Substitutions in a nanobody against a Methanomassiliicoccus transcription factor

The target is a transcription factor, or possibly one domain of it, from Candidatus Methanomassiliicoccus intestinalis.

Target sequence: MIKYKVAQLCQQDALSIIPIEKIAVDMEKTTEHLIKNGFLTENQTVMVTASKDKVIVSIYKNGRILVSGTTSKEAAEKIGREIYEIQEQKDACTSK

Starting nanobody, numbered sequentially along the chain: QVQLVETGGGLVQAGGSLRLSCAASGNTSGIIVVGWFRQAPGKQRELVAAITSSGRIYYADSVKGRFTISRDNTKGSVYLQMNSLKPEDTAVYYCAATAYDSGGRLEEYWGRGTQVTVSS

Predicted structure:
């Protein structure tokens, strides 16, 4: 379970999720997961950008996540945990 | 700042084809991804296909091999060619995009939708 903190950006409808430990985000696996879950998603190399229901999520290689379009800390945390859980999963695709 | 208009919907017999068009206007240079969604009565809206500014393409499993998404960069239009249509494809089809606005903020934009009806 990846530990993180949430910070609200001043004077913005945006929240930042910051991993406490160093992590490396699998950008392609994250992109595929978000697309399959109905997000409009683009891998822009430095970050993955995804949107759904006017909530916009930017995921960086170092595990930082920016969530805009909501001020709900609970909603942002739910998205962050979903993304971090992708990184904790072993990739079964290589077993084929 | 971005306006999306879908055209090309209609009534078609099973096995037939339709081509949907999504015309984008306004500040279209900031678009990073365009997708087609559909929603049938009583069902959740689902992502059908998407194309990114880098050229990556996604299809839902239910439409792979039958639908083709494409983009005309000159016109800024995105198309969904729908072949071998089935009654299960009956839905309102929506075009949606994520784009940077003039202030550098990402926004989500939606068209009004176009009805596709596939008769058996």
């Amino acid at each position: 379970m990846i530990k993180y903190k949430v910070a609200q950006l001043c004077q913005q409808d945006a929240l930042s999720i910051i991993p406490i430990e160093k992590i490396a985000v699998d950008m392609e696996k994250t992109t595929e997961h978000l697309i399959k879950n109905g997000f409009l998603t683009e891998n822009q190399t430095v970050m993955v950008t995804a949107s759904k229901d006017k909530v916009i999520v930017s995921i960086y290689k170092n595990g930082r996540i920016l969530v805009s379009g909501t001020t709900s800390k609970e909603a942002a945390e739910k998205i962050g945990r979903e993304i971090y859980e992708i990184q904790e999963q072993k990739d079964a695709c290589t077993s084929k | 700042q971005v306006q999306l208009v879908e055209t090309g919907g209609g009534l078609v017999q099973a096995g037939g084809s339709l081509r949907l068009s999504c015309a984008a206007s306004g500040n279209t240079s900031g678009i990073i991804v365009v997708g087609w969604f559909r929603q049938a009565p009583g069902k959740q809206r689902e992502l059908v296909a998407a194309i990114t500014s880098s050229g990556r393409i996604y299809y839902a499993d239910s439409v792979k091999g039958r639908f083709t998404i494409s983009r005309d960069n000159t016109k800024g239009s995105v198309y969904l060619q729908m072949n071998s249509l089935k009654p299960e494809d009956t839905a309102v089809y929506y075009c949606a995009a994520t784009a940077y606005d003039s202030g550098g903020r990402l926004e989500e934009y939606w068209g009004r939708g176009t009805q596709v009806t596939v008769s058996s």

Every structure described here, and every gain, loss or neutral effect, is a computational estimate rather than a measurement.

1. V34T, in CDR1, is predicted to be neutral, and the starting design remains the current lead. Valine only grazes target L40, and threonine does the same. The two are similar in shape, and the added hydroxyl apparently matters little at so marginal a contact.

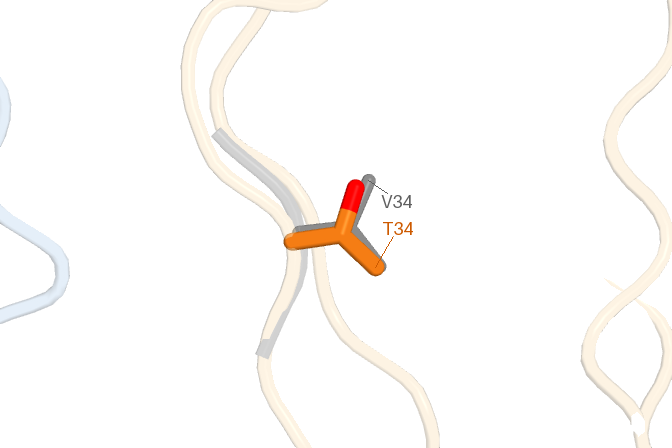
V34T, with the old side chain gray and the new one orange; target residues, blue in other close-ups, are too distant to be drawn. In every panel, a dashed line is a polar contact in that particular model; some don't hold up in repeat predictions, and the text doesn't count them.

2. I32T/Y58S, spanning CDR1 and CDR2, gives a predicted gain and becomes the current lead. I32 rests against target T49, whereas the smaller, polar threonine just brushes target E42 and Q44. Position 58 keeps its contact with target I35 without the aromatic ring. Elsewhere, binder T98 trades a hydrogen bond to target S51 for packing against L40, and binder E108 loses its bond to the target's K52 backbone. This variant alone cannot apportion credit between the substitutions.

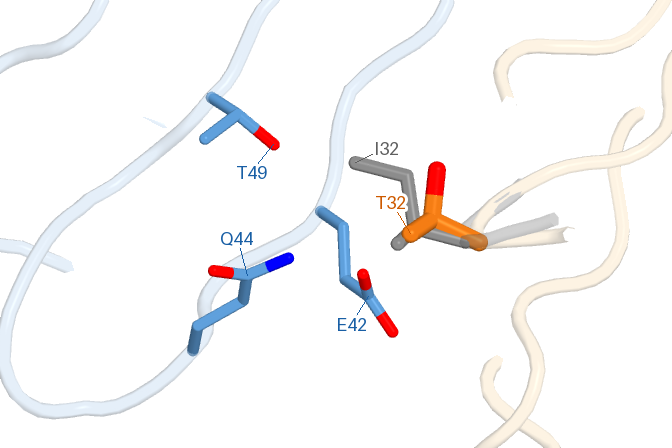
I32T with target E42, Q44 and T49.

3. T32I is computed to be unfavorable. Isoleucine returns to target T49, and binder T98 leaves target L40 to bond with S51 again. Binder T52 and S54 also gain hydrogen bonds to target E42, evidently without compensating. Because the binder retains S58, this reversal isolates position 32: threonine is preferred, perhaps because it better suits the polar surroundings of target E42 and Q44.

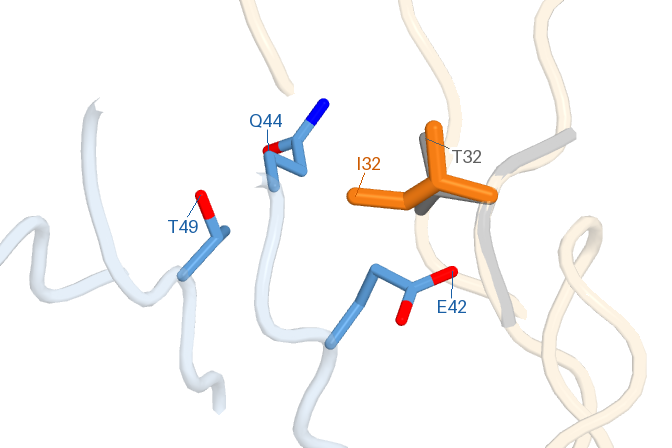
T32I with target E42, Q44 and T49.

4. T32V/L106Y brings a predicted loss. Valine lies against target E42, while the CDR3 tyrosine keeps leucine's contacts with target T49 and I56, adds M47 and hydrogen-bonds to Q44. Binder residues 52 to 54 gain bonds to target E42, but binder Y100 loses its bond to target Q44, and binder T98 comes off target L40. The new contacts may displace more useful ones, although neither substitution can be blamed separately.

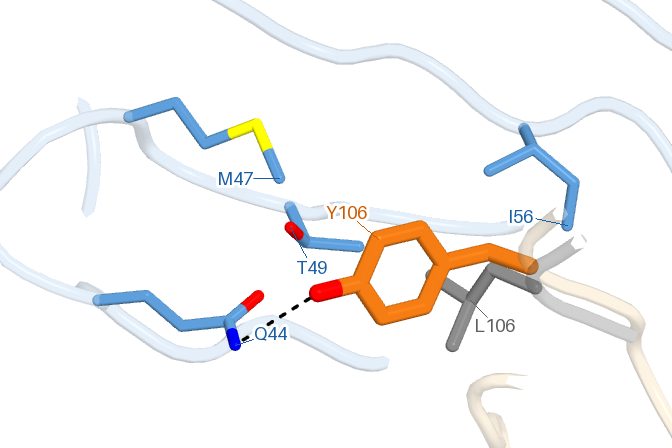
L106Y with target Q44, M47, T49 and I56.

5. S54N/Y100Q is predicted to be severely damaging. In the current lead, S54 of CDR2 scarcely reaches target E42, and Y100 of CDR3 hydrogen-bonds to target Q44. The variant cannot be placed reliably on the target, so its contacts are unknown. Losing the tyrosine's reach is a plausible cause, but the asparagine could also contribute.

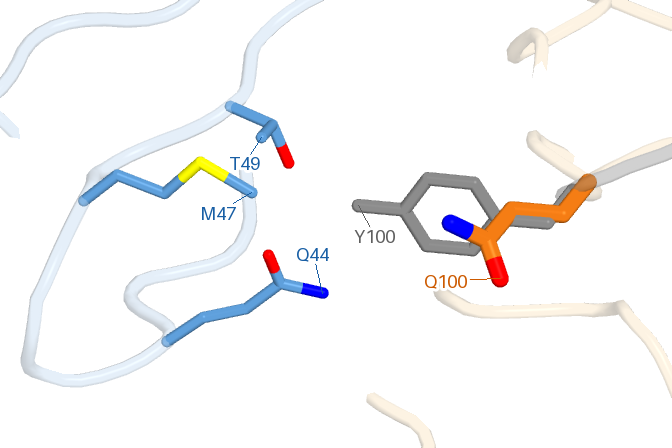
Y100Q with target Q44, M47 and T49.

6. T98E, in CDR3, produces a large predicted loss. Threonine packs against target L40; glutamate instead contacts target T49 and hydrogen-bonds to it and to the target backbone at A50 and S51. Binder T52 and S54 gain bonds to target E42, and binder Y100 packs against target Q44. These added contacts do not explain the result, though the cost of partly burying a carboxylate might.

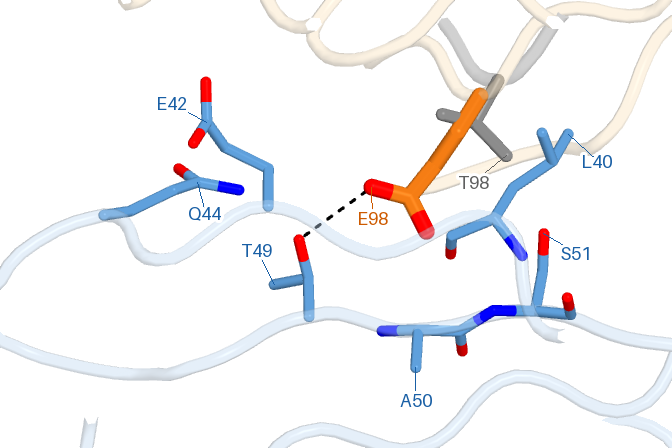
T98E with target L40, E42, Q44, T49, A50 and S51.

7. S53K, in CDR2, is predicted to be tolerated, with no advantage, and is not carried forward. Serine hydrogen-bonds to target E42, whereas lysine only skims it and forms no salt bridge despite the complementary charge. Binder E108 regains its bond to the target's K52 backbone. Either the serine's bond is dispensable or the changes offset each other.

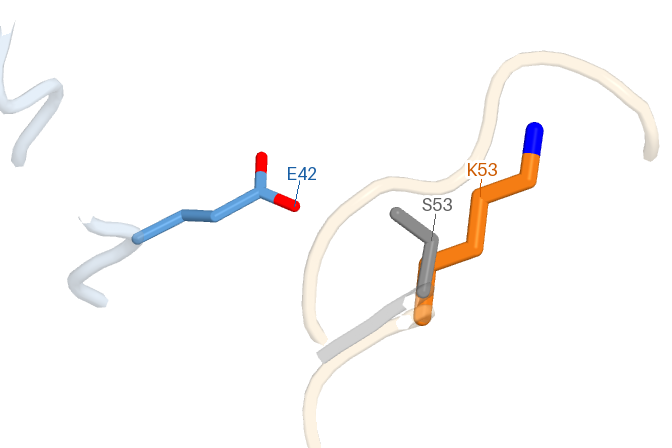
S53K with target E42.

8. A96N, at the base of CDR3, is computed to be strongly unfavorable. Alanine makes only glancing contact with target L40, and no dependable binding orientation emerges with asparagine. A larger, polar group may find neither room nor hydrogen-bonding partners here.

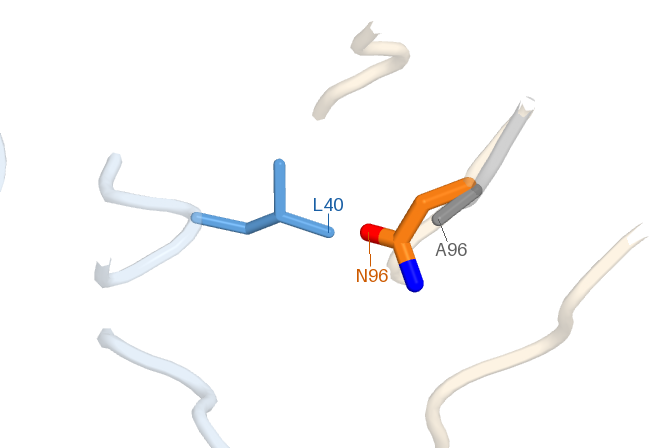
A96N overlaid on the current lead's pose, with target L40.

9. With A96F, the predicted loss is also large. An aromatic ring could in principle extend alanine's light contact with target L40, but the modelled complex is too uncertain to interpret. Since phenylalanine is nonpolar, polarity alone seems unlikely to be the problem at this position.

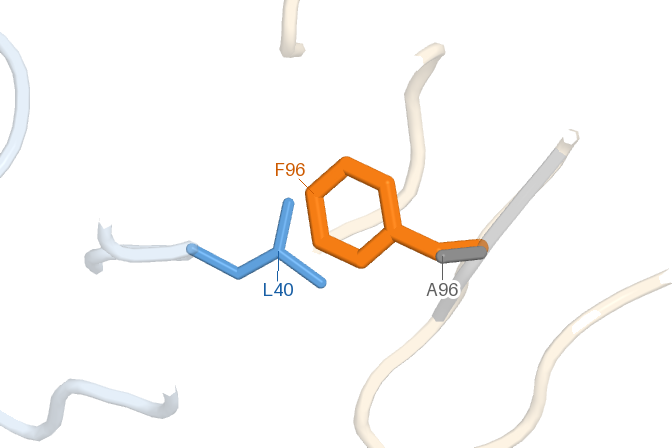
A96F overlaid on the current lead's pose, with target L40.

10. A96L is predicted to be highly damaging. Leucine is smaller and more flexible than phenylalanine, yet it too yields no trustworthy arrangement against target L40. All three replacements are larger than alanine, which suggests a size limit, either at the interface or within the nanobody itself.

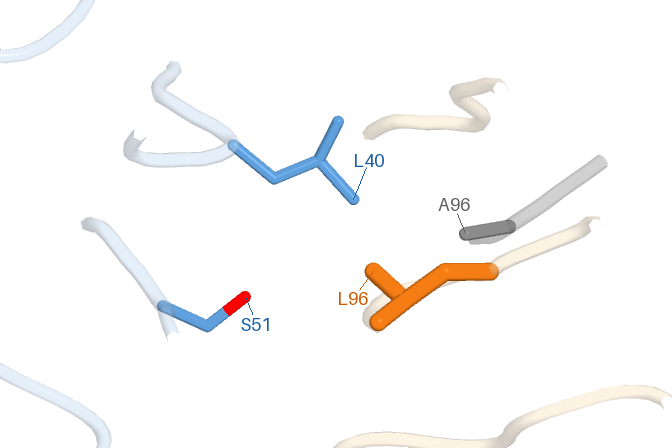
A96L with target L40 and S51.

11. A50W/S53H, both in CDR2, leads to a large predicted loss. Beforehand, binder A50 just reaches target L40 and binder S53 bonds to target E42; afterwards, the nanobody's placement is unresolved. Position 53 has already tolerated lysine, making the bulky tryptophan the likelier cause, although it is not tested alone.

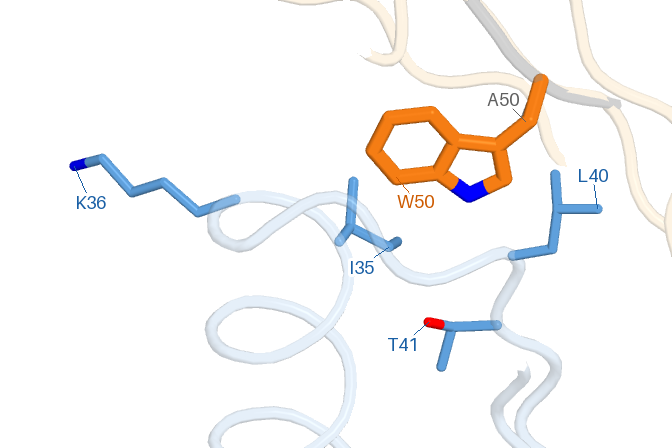
A50W overlaid on the current lead's pose, with target I35, K36, L40 and T41.

12. T32M/A97S is computed to be unfavorable. Methionine packs against target Q44, which threonine only brushes, while position 97 in CDR3 stays in faint contact with target L40. Binder T52 and S54 gain bonds to target E42, but binder T98 switches from target L40 to S51, and binder Y100 loses its bond to target Q44. The pattern resembles that of the other variants with a hydrophobic residue 32, though a contribution from A97S cannot be excluded.

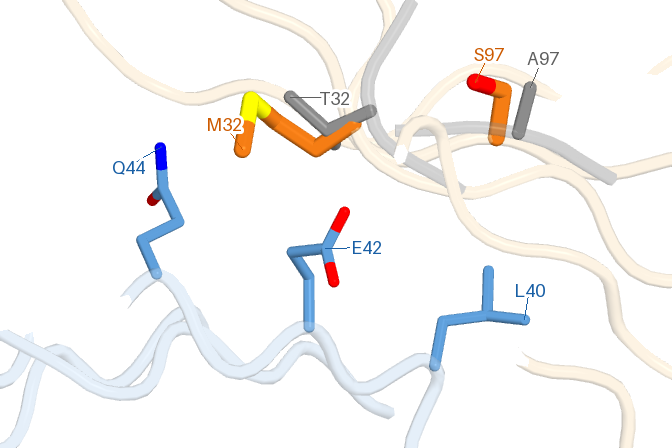
T32M/A97S with target L40, E42 and Q44.

13. For A97W, the prediction is a large loss. Tryptophan, like alanine, hardly meets target L40, so the interface contacts offer no explanation. Its bulk may instead disturb the nanobody's own packing at the base of CDR3.

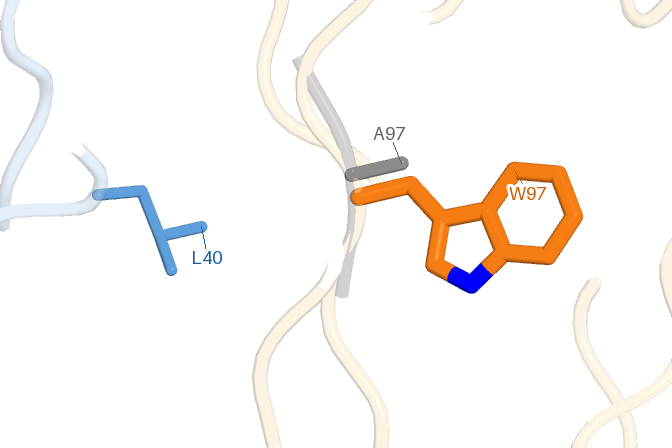
A97W with target L40.

14. G35T/Y100I is predicted to be severely damaging. In the current lead, G35 of CDR1 grazes target L40 and binder Y100 bonds to target Q44; the variant has no reliable docked position. Threonine adds a branched side chain where there was none, and isoleucine lacks tyrosine's hydroxyl. Either change, or both, could be responsible.

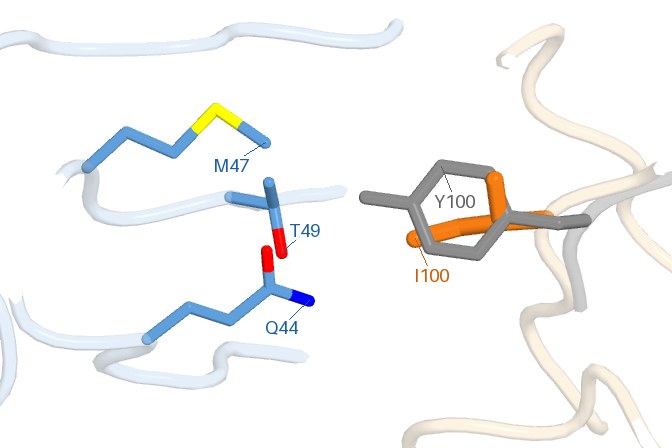
Y100I overlaid on the current lead's pose, with target Q44, M47 and T49.

15. E108K, in CDR3, is computed to be strongly unfavorable. The glutamate hydrogen-bonds to target S51, lies against target K54 and makes backbone-mediated bonds with that lysine. With the charge reversed, no credible complex is modelled. A lysine side chain cannot accept hydrogen bonds as a carboxylate does, and it may also be repelled by target K54.

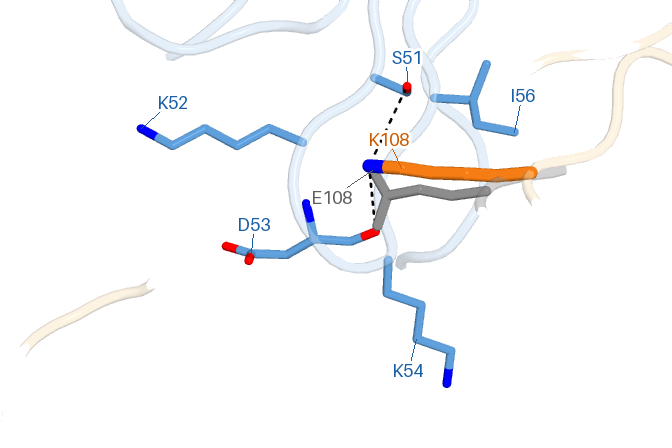
E108K with target S51, K52, D53, K54 and I56.

16. T52S, in CDR2, makes essentially no predicted difference, so the current lead keeps threonine. Serine replaces packing against target E42 with a hydrogen bond, and binder S54 bonds to the same glutamate. Binder V33 and R56 gain contacts with target T41 and T31, respectively. These additions may simply balance the lost packing.

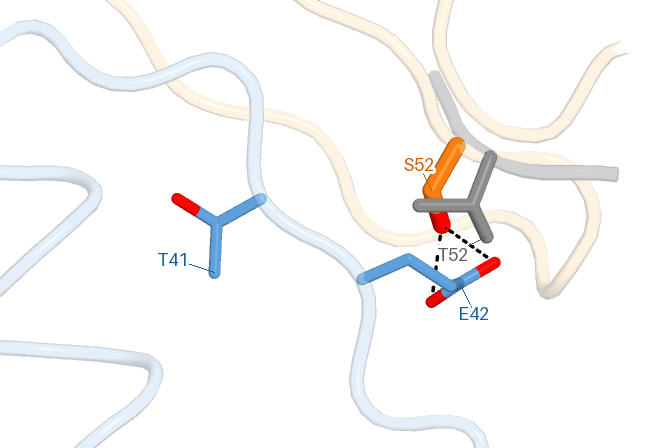
T52S with target T41 and E42.

17. T32S is predicted to be advantageous and becomes the current lead. Where threonine only brushes target E42 and Q44, serine forms a hydrogen bond to E42. Removing the methyl group probably lets the hydroxyl turn toward the carboxylate. A preference for a small, polar residue also fits the losses in the variants carrying isoleucine, valine or methionine here.

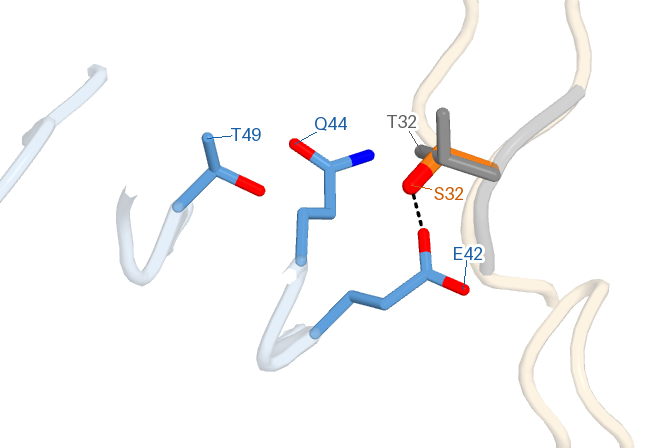
T32S with target E42, Q44 and T49.

The best design overall is variant 17, which differs from the start by I32S/Y58S. It shows a large predicted gain over the starting nanobody, and its interface is modelled with moderate confidence.

Final sequence: QVQLVETGGGLVQAGGSLRLSCAASGNTSGISVVGWFRQAPGKQRELVAAITSSGRISYADSVKGRFTISRDNTKGSVYLQMNSLKPEDTAVYYCAATAYDSGGRLEEYWGRGTQVTVSS

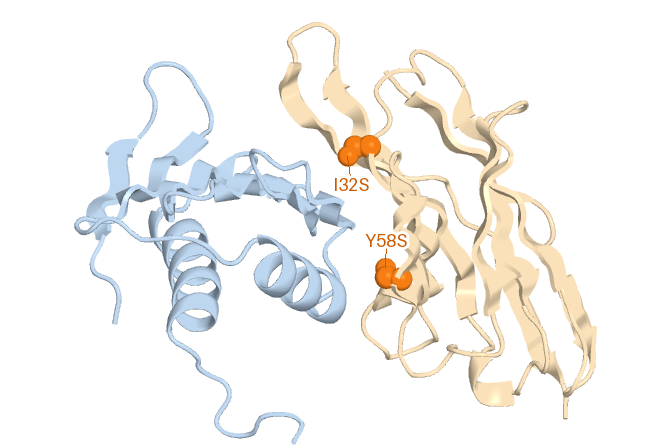
The final complex, with the target pale blue, the binder pale orange and the I32S/Y58S side chains as orange spheres.

Against this target, the predictions favor a binder that surrounds target L40 with V33, framework F37 and T98, while offering hydroxyl groups to target E42. Serine is the best residue tried at binder position 32. Binder T52 and S53 also engage that glutamate, but tolerate serine and lysine, respectively. In CDR3, the favored arrangement has acidic E108 against target S51 and K54, aliphatic L106 on target T49 and I56, and Y100 bonded to target Q44, although only E108 is tested alone. The modelled interface is completed by salt bridges from binder R45 and R56 to target D53 and E28, and by binder L47 and S58 resting on target G38 and I35.

The predictions disfavor a hydrophobic residue at binder position 32, glutamate at 98, lysine at 108 and added bulk at A96 or A97. Binder G35 and A50 may also need to stay small, though that evidence comes from paired substitutions. Extra contacts alone are a poor guide, since several variants add hydrogen bonds to target E42 and still show a predicted loss.